Mutating an antibody Fv against a helix-turn-helix regulator

The target is a helix-turn-helix transcriptional regulator from Eubacteriales, possibly just one domain of it.

Target sequence: MNVTYKKLWKLLIDKQITAADIRRATELSSCTMSKLRHDEPVSITVLLKVAAVLDCDISDMCEFEKSSVDR

Starting antibody, with heavy (H:) and light (L:) chains each numbered sequentially: VH: QVQLVQSGAEVKKPGSSVKVSCKASGGPIYYYPFSWVRQAPGQGLEWMGGIIPHRGTTNYAQKFQGRVTITADESTSTAYMELSSLRSEDTAVYYCARSMIIFLRGSGGAGSTMSIWGQGTTVTVSS VL: QSALTQPASVSASPGQSITISCTGTSSDIGGYGAVSWYQQHPGKAPKLLIFDVSKRPSGVSHRFSGSKSGNTASLTISGLQAEDEADYYCSSSRDPTNAVFGTGTKVTVL

Here is the predicted structure of the unmutated complex.
């Protein structure tokens, strides 16, 4: 199982919100923003902060997808 | 979905304090901005102050600076407003509201809009 | 921290359109502040009607529209109905933990 934040980036485009807006409003580090951009896992706390800023549910920002490569 | 339920009506003497609670149900409050707004009988809405609980950031209208304290408790999903040194002109209905953030085009800043309101708490200050 | 200025009252007959003005300064409405409008029926809590100048929350009638020009924001109610009789407040915010309200407008449906 891998996480994807494709929903998040689509939501930002639809709302005309930039990544800089999110970083400024949430005070997330550039490292954390990079993880969101590259579909890397982040803490639930990060997702709660972004959801509050966007006034949405976590399910509106991410989903799990099956990995194409097993370890 | 999210509802804000405030504590019950209070009758207070001048010089005392009141603490109003605002409990969220159906969702968390810790990451959302909250505002407190009052309305004296027959008067308009007056913004008192706000908080972003997870940052510990508070801001108070100048009129209430020094008399108002706004806090939040994550474990109970409850915001509080305490107003001290009560006077008869503090007789009003006190509302809490959860806000959504509005990104300001042109300035790069952010504002807020009070999207979910509590039912209000009547505070009467009389001798 | 001066309140935003609104007319004290506006009235019209059912089916007509009205516009409520909300005048501030370059430091609030004219300075790109987030403008919102609230409807309040007697004995009830305020309800968000318009946010970010002109956007409607889900469930708010398309008869309500908002705009801004210079230091003045406007709320227009078209096709006025009896249930629109209420008090209306504008608000401006430039900080997530700060806001200012207008003086309020009573709308009467004749």
């Amino acid at each position: 199982m891998n996480v994807t934040y494709k929903k998040l980036w689509k939501l930002l485009i639809d709302k005309q919100i930039t990544a800089a807006d999110i970083r400024r409003a949430t005070e997330l580090s550039s490292c954390t923003m990079s993880k969101l951009r590259h579909d890397e896992p982040v803490s639930i706390t990060v997702l709660l902060k972004v959801a509050a800023v966007l006034d949405c549910d976590i399910s509106d920002m991410c989903e799990f997808e099956k990995s194409s490569v097993d370890r | 979905q999210v509802q804000l339920v405030q504590s019950g009506a209070e009758v207070k003497k001048p010089g005392s304090s009141v603490k109003v609670s605002c409990k969220a149900s159906g969702g968390p409050i810790y990451y959302y901005p909250f505002s407190w707004v009052r309305q004296a009988p027959g008067q308009g809405l007056e913004w008192m102050g706000g908080i972003i609980p997870h940052r510990g950031t508070t801001n108070y209208a100048q009129k209430f600076q020094g008399r108002v304290t706004i806090t939040a408790d994550e474990s109970t999903s409850t915001a509080y407003m305490e107003l001290s040194s009560l006077r008869s002109e503090d007789t009003a209905v006190y509302y809490c509201a959860r806000s959504m953030i509005i990104f300001l085009r042109g300035s790069g800043g952010a504002g807020s809009t009070m999207s979910i309101w509590g039912q209000g708490t009547t505070v009467t200050v009389s001798s | 921290q001066s309140a935003l200025t609104q007319p004290a009252s506006v009235s019209a007959s059912p089916g007509q359109s009205i516009t409520i003005s909300c005048t501030g300064t370059s430091s609030d409405i004219g300075g790109y502040g987030a403008v919102s409008w609230y409807q309040q029926h007697p004995g009830k809590a305020p309800k968000l009607l318009i946010f970010d100048v002109s956007k409607r929350p889900s469930g708010v009638s398309h008869r309500f529209s908002g705009s801004k020009s210079g230091n003045t924001a406007s709320l227009t109610i078209s096709g006025l109905q009896a249930e629109d009789e209420a008090d209306y407040y504008c608000s401006s915010s430039r900080d997530p933990t700060n806001a200012v309200f207008g003086t309020g407008t009573k709308v009467t449906v004749l």

All structures and effects described here are computed, and none comes from an experiment.

Step 1 changes A to I at position H:110, in CDR-H3. The starting design has no reliable pose, so the alanine's contacts are unknown. Does this make the binder stickier?

Prediction: Yes, stickier, and this becomes the best design so far. H:I110 rests against R24 and A25 in a target helix. Its larger, branched side chain probably covers nonpolar surface that alanine cannot reach.

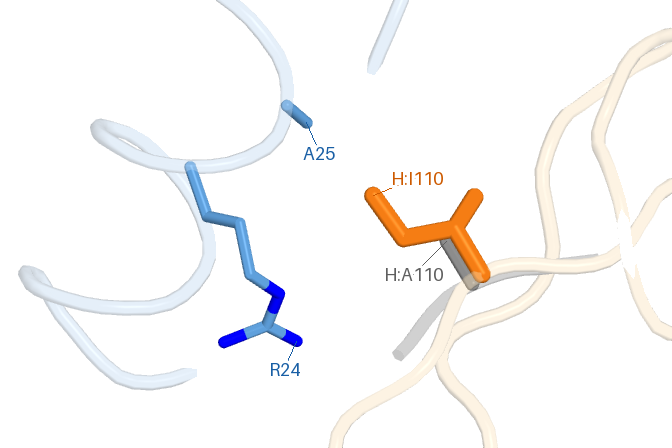
A to I at H:110 beside target R24 and A25, with the old side chain gray, the new one orange and target residues blue. Only one of the repeated predictions is pictured each time, with dashes for its possible hydrogen bonds; only those that persist from model to model count as bonds in the text.

Step 2 changes Y to L at position H:31, in CDR-H1, and I to V at H:110. The tyrosine lies against target L48 and K49, and the isoleucine against R24 and A25. How would you describe the impact on binding?

Prediction: Strongly negative, most likely, and the pair is dropped. No dependable pose remains. Both replacements are smaller and may leave gaps against the target's helices, though their effects cannot be separated.

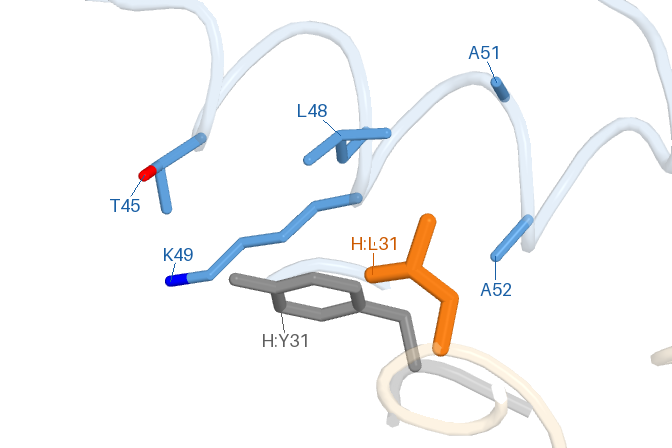
Y to L at H:31, laid onto the earlier design's pose, near target L48 and K49.

Step 3 changes R to L at position H:55, in CDR-H2, and P to L at L:96, in CDR-L3. The arginine hydrogen-bonds to the backbone of target A25 and touches E27, while the proline has no consistent contact. Should this pair be avoided?

Prediction: Yes, computed binding drops, and it is set aside. The pose becomes uncertain. Leucine cannot make the arginine's hydrogen bond, and removing proline may loosen CDR-L3, but neither mutation can be blamed individually.

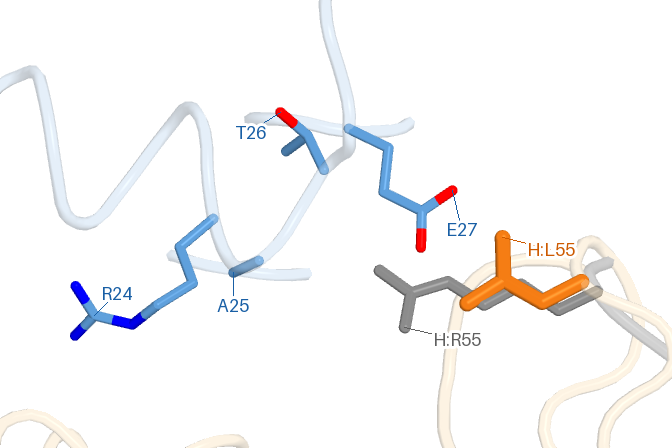
R to L at H:55 near target A25 and E27.

Step 4 changes T to I at position H:58, a CDR-H2 residue with no lasting target contact. Does it help, hurt or leave binding unchanged?

Prediction: Neutral, and it is not kept. Isoleucine makes no lasting contact either, so its extra nonpolar surface apparently has nothing on the target to cover.

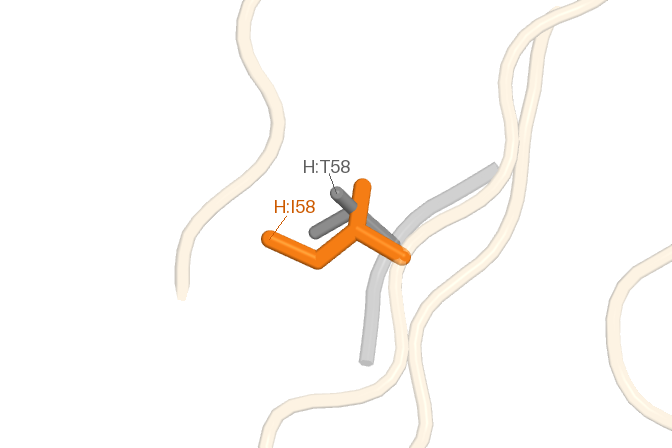
T to I at H:58, with no target residue close enough to draw.

Step 5 changes P to L at position H:28, in CDR-H1, and M to K at H:100, in CDR-H3. The proline has no regular contact, and the methionine only grazes target D55. Does binding go down?

Prediction: No, it stays about level, and the pair is not adopted. H:L28 reaches target L48 and H:K100 settles against D55, but H:Y32 loses its hydrogen bond to D55. The gains and the loss may cancel.

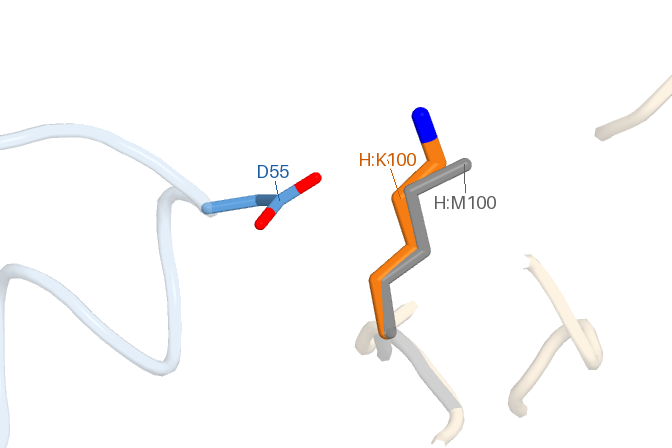
M to K at H:100 beside target D55.

Step 6 changes only M to K at position H:100, where methionine brushes target D55. Does this make the binder stickier?

Prediction: No, about equally sticky, so methionine stays. Lysine lies against D55 but forms no salt bridge, which may be why the opposite charges bring no clear benefit.

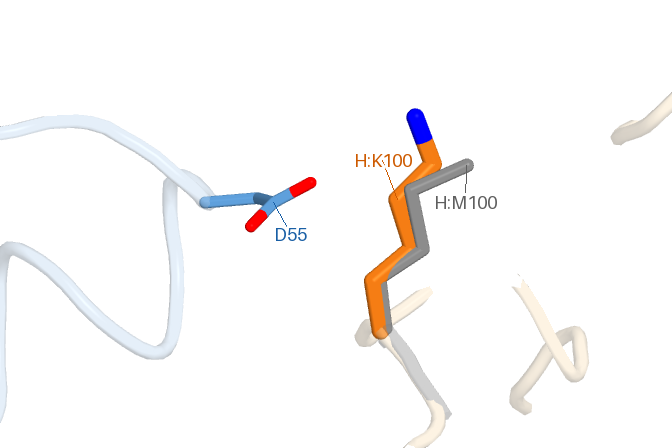
The single mutation M to K at H:100, with target D55.

Step 7 changes G to A at position L:33, in CDR-L1, where glycine makes no stable target contact. What is the impact on binding?

Prediction: Negligible, most likely, and it is not retained. Alanine also stays clear of the target. Elsewhere H:R55 gains a salt bridge with target E27, without an evident payoff.

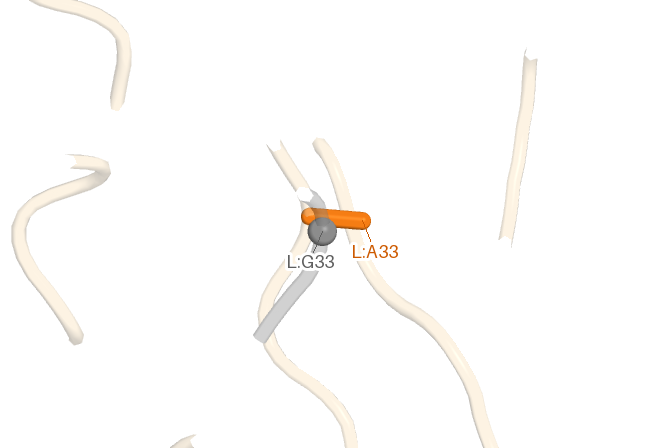
G to A at L:33, with no target residue near enough to show.

Step 8 changes R to L at position H:55 and R to P at H:105, in CDR-H3. H:R55 contacts the target's A25 backbone and E27, while H:R105 just skims Q16. Should this pair be avoided?

Prediction: Yes, modelled binding falls sharply, and the pair is discarded. No reliable pose is found. Proline restricts the backbone and could distort CDR-H3, although two positive charges also disappear and the cause is not isolated.

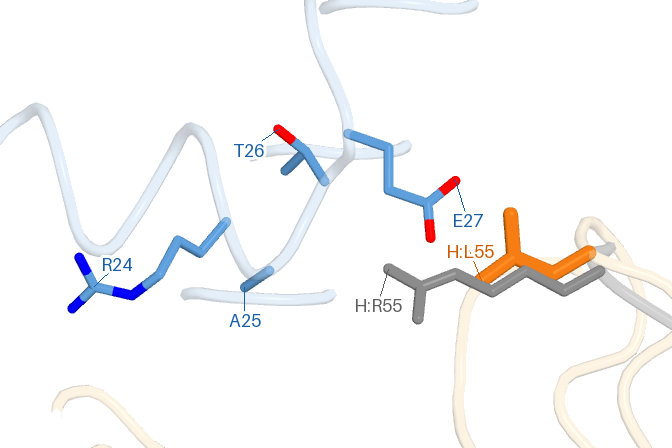
R to L at H:55 alongside target R24, A25, T26 and E27.

Step 9 changes Y to K at position H:31 and Y to R at H:32, both in CDR-H1. H:Y31 leans on target L48 and K49. H:Y32 touches A52 and D55 and hydrogen-bonds to the latter. Do these mutations help, hurt or make no difference?

Prediction: They hurt badly and are dropped. The pose is again uncertain. Flexible, charged side chains probably cover this largely nonpolar helix surface less well than aromatic rings, and target K49 may repel them.

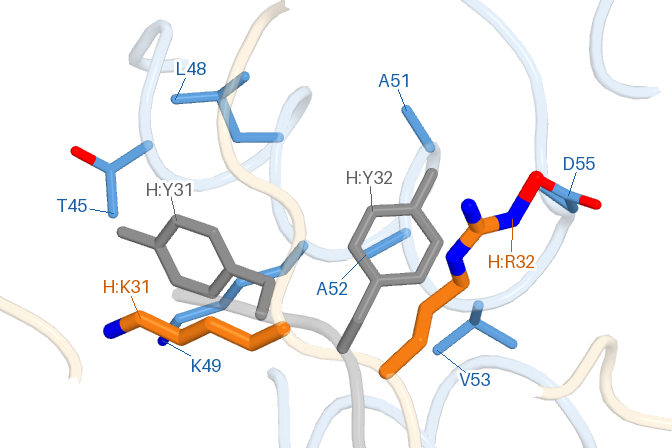
Y to K at H:31 and Y to R at H:32, near target L48, K49, A52 and D55.

Step 10 changes Y to T at position H:32 and I to L at H:110. The tyrosine contacts target A52 and D55, and the isoleucine R24 and A25. Does binding go down?

Prediction: Yes, it goes down, and neither is kept. H:T32 retains only A52, and H:L110 only A25. Threonine seems too short to reach D55, and leucine's different branching may suit R24 less well. Either loss could matter.

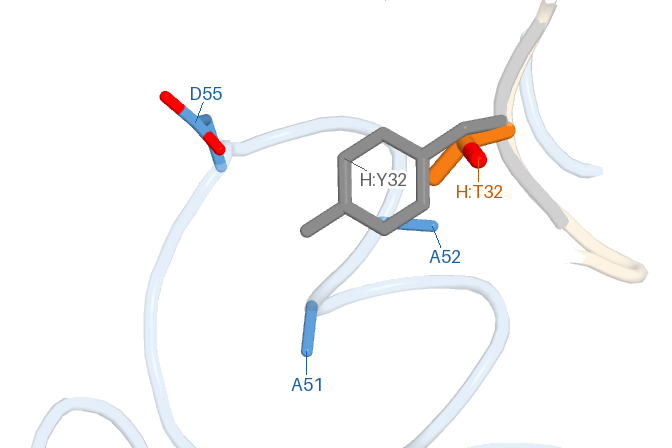
Y to T at H:32 near target A52 and D55.

Step 11 changes F to V at position H:34, in CDR-H1, and R to L at H:55. The phenylalanine has no persistent target contact, while the arginine bonds to the A25 backbone and touches E27. Does this make the binder stickier?

Prediction: Yes, stickier, and both enter the best design so far. H:L55 touches E27 without the bond to A25, and H:V34 stays off the target. H:Y31 adds a contact with target T45, and H:H54 gains one with K49, suggesting that the loops settle differently. Since leucine at H:55 also appears in steps 3 and 8, its partner mutation seems to matter greatly.

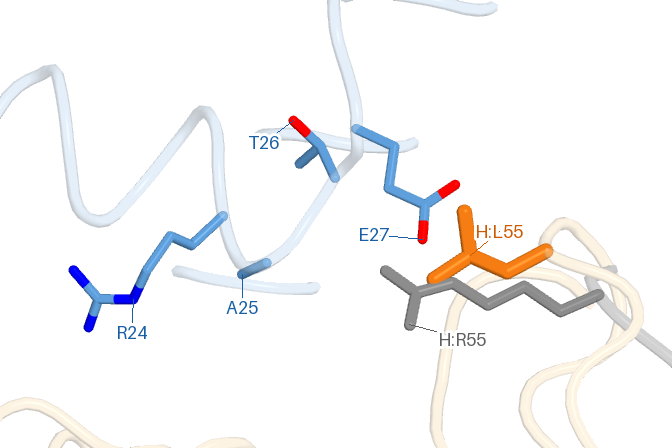
R to L at H:55 with target A25, T26 and E27.

Step 12 changes Y to M at position H:32, where tyrosine touches target A52 and hydrogen-bonds to D55. How would you describe the impact?

Prediction: Strongly negative, most likely, so tyrosine stays. The model no longer settles on a pose. Methionine lacks both the rigid ring and the hydroxyl, as do the arginine and threonine tried earlier, so either feature may be important.

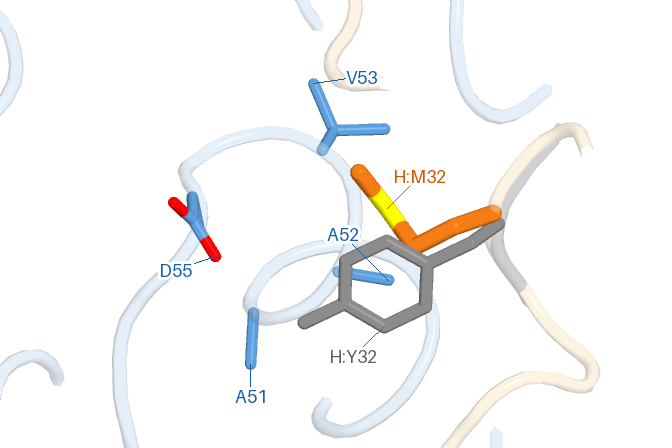
Y to M at H:32 near target A52, V53 and D55.

Step 13 changes L to R at position H:55 and I to A at H:110. The leucine sits against target E27, and the isoleucine against R24 and A25. Should this pair be avoided?

Prediction: Yes, expected binding drops steeply, and it is rejected. H:R55 forms a salt bridge with E27, but H:A110 has no consistent contact. Given step 1, the lost isoleucine packing is the likelier cause.

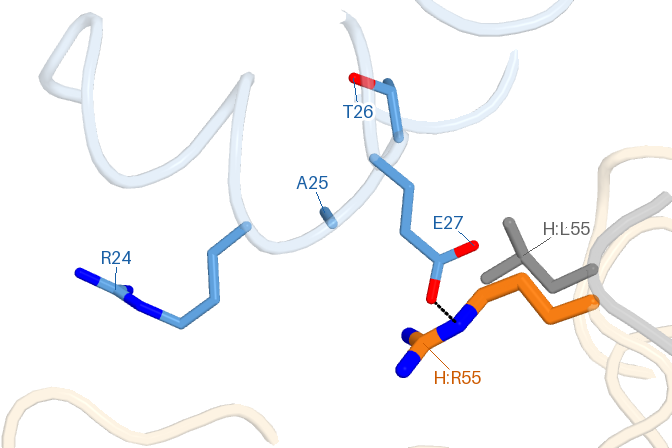
L to R at H:55 near target A25 and E27.

Step 14 changes T to K at position H:57, in CDR-H2, and G to A at L:33. Neither old residue keeps a contact with the target. Does the pair help, hurt or make no difference?

Prediction: It helps, and both are carried forward. H:K57 forms a salt bridge with E27 in a target loop, while L:A33 remains out of contact. The long, positive lysine probably explains the gain, since the alanine alone is neutral in step 7, albeit in an earlier design.

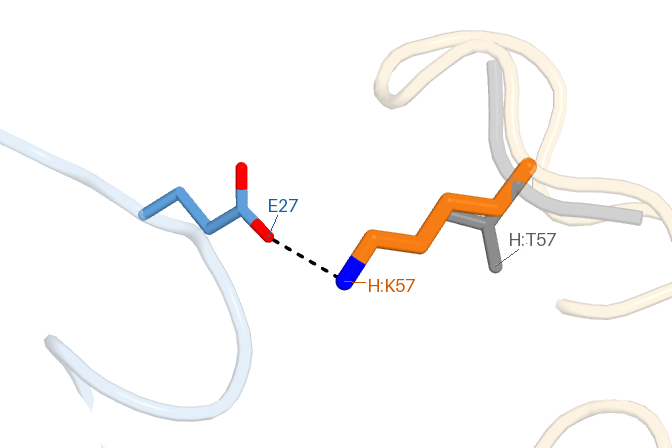
T to K at H:57 beside target E27.

Step 15 changes P to L at position H:28 and M to K at H:100, the pair from step 5, in the best design so far. The proline has no regular contact, and the methionine grazes target D55. Does binding go down?

Prediction: No, it goes up, and both are kept. H:L28 meets target L48, while H:K100 only brushes D55. That aspartate loses its hydrogen bond with H:Y32 and its salt bridge with H:R98. The leucine pairing is a plausible source of the gain, but the contacts do not explain the difference from step 5.

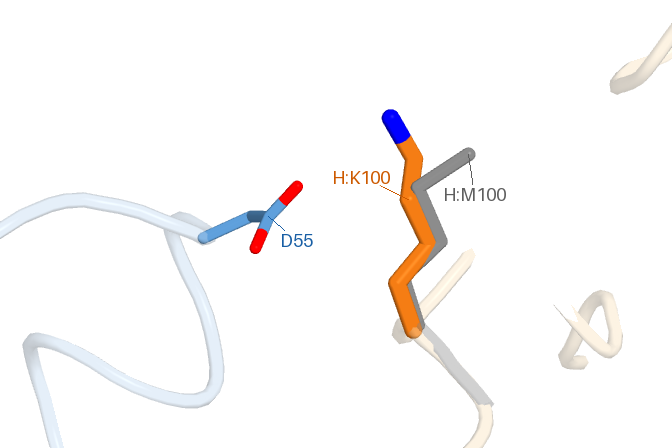
M to K at H:100 near target D55.

The best design overall comes from step 15, with a confident modelled interface and far better predicted binding than the start. It carries H:L28, H:V34, H:L55, H:K57, H:K100, H:I110 and L:A33.

Final sequence: VH: QVQLVQSGAEVKKPGSSVKVSCKASGGLIYYYPVSWVRQAPGQGLEWMGGIIPHLGKTNYAQKFQGRVTITADESTSTAYMELSSLRSEDTAVYYCARSKIIFLRGSGGIGSTMSIWGQGTTVTVSS VL: QSALTQPASVSASPGQSITISCTGTSSDIGGYAAVSWYQQHPGKAPKLLIFDVSKRPSGVSHRFSGSKSGNTASLTISGLQAEDEADYYCSSSRDPTNAVFGTGTKVTVL

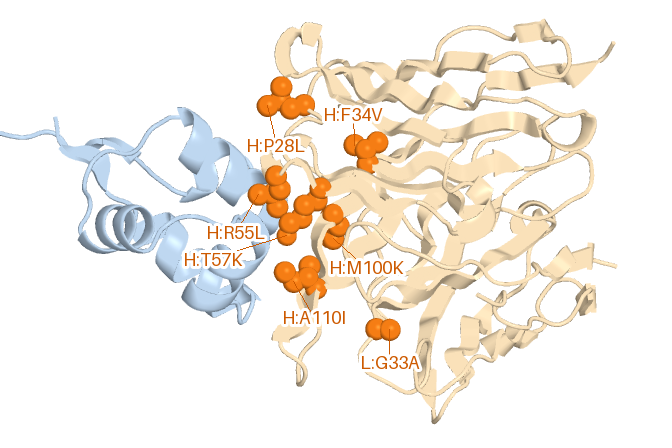
The final complex, with the target pale blue, the binder pale orange and side chains that differ from the start as orange spheres.

The predictions favor a heavy-chain interface of nonpolar packing supported by charge pairs. Target R24 and A25 suit isoleucine at H:110. The helix bearing T45, L48, K49 and A52 suits tyrosines at H:31 and H:32, joined by leucine at H:28 and histidine at H:54. Target E27 suits a positive lysine at H:57, with leucine at H:55 alongside.

In the final model, the aromatic H:F103 also covers target I17, D21, A25 and V53, H:R105 forms a salt bridge with D21, and the H:G108 backbone hydrogen-bonds to R24. None of these three is tested on its own.

The predictions argue against replacing H:Y32 or shrinking H:I110. More tentatively, since these come only in pairs, they disfavor replacing H:Y31, leucine at H:110, proline at H:105 and leucine at L:96. Polar bonds to target D55 appear dispensable, and a pair that is neutral in one design can be worth retesting in another.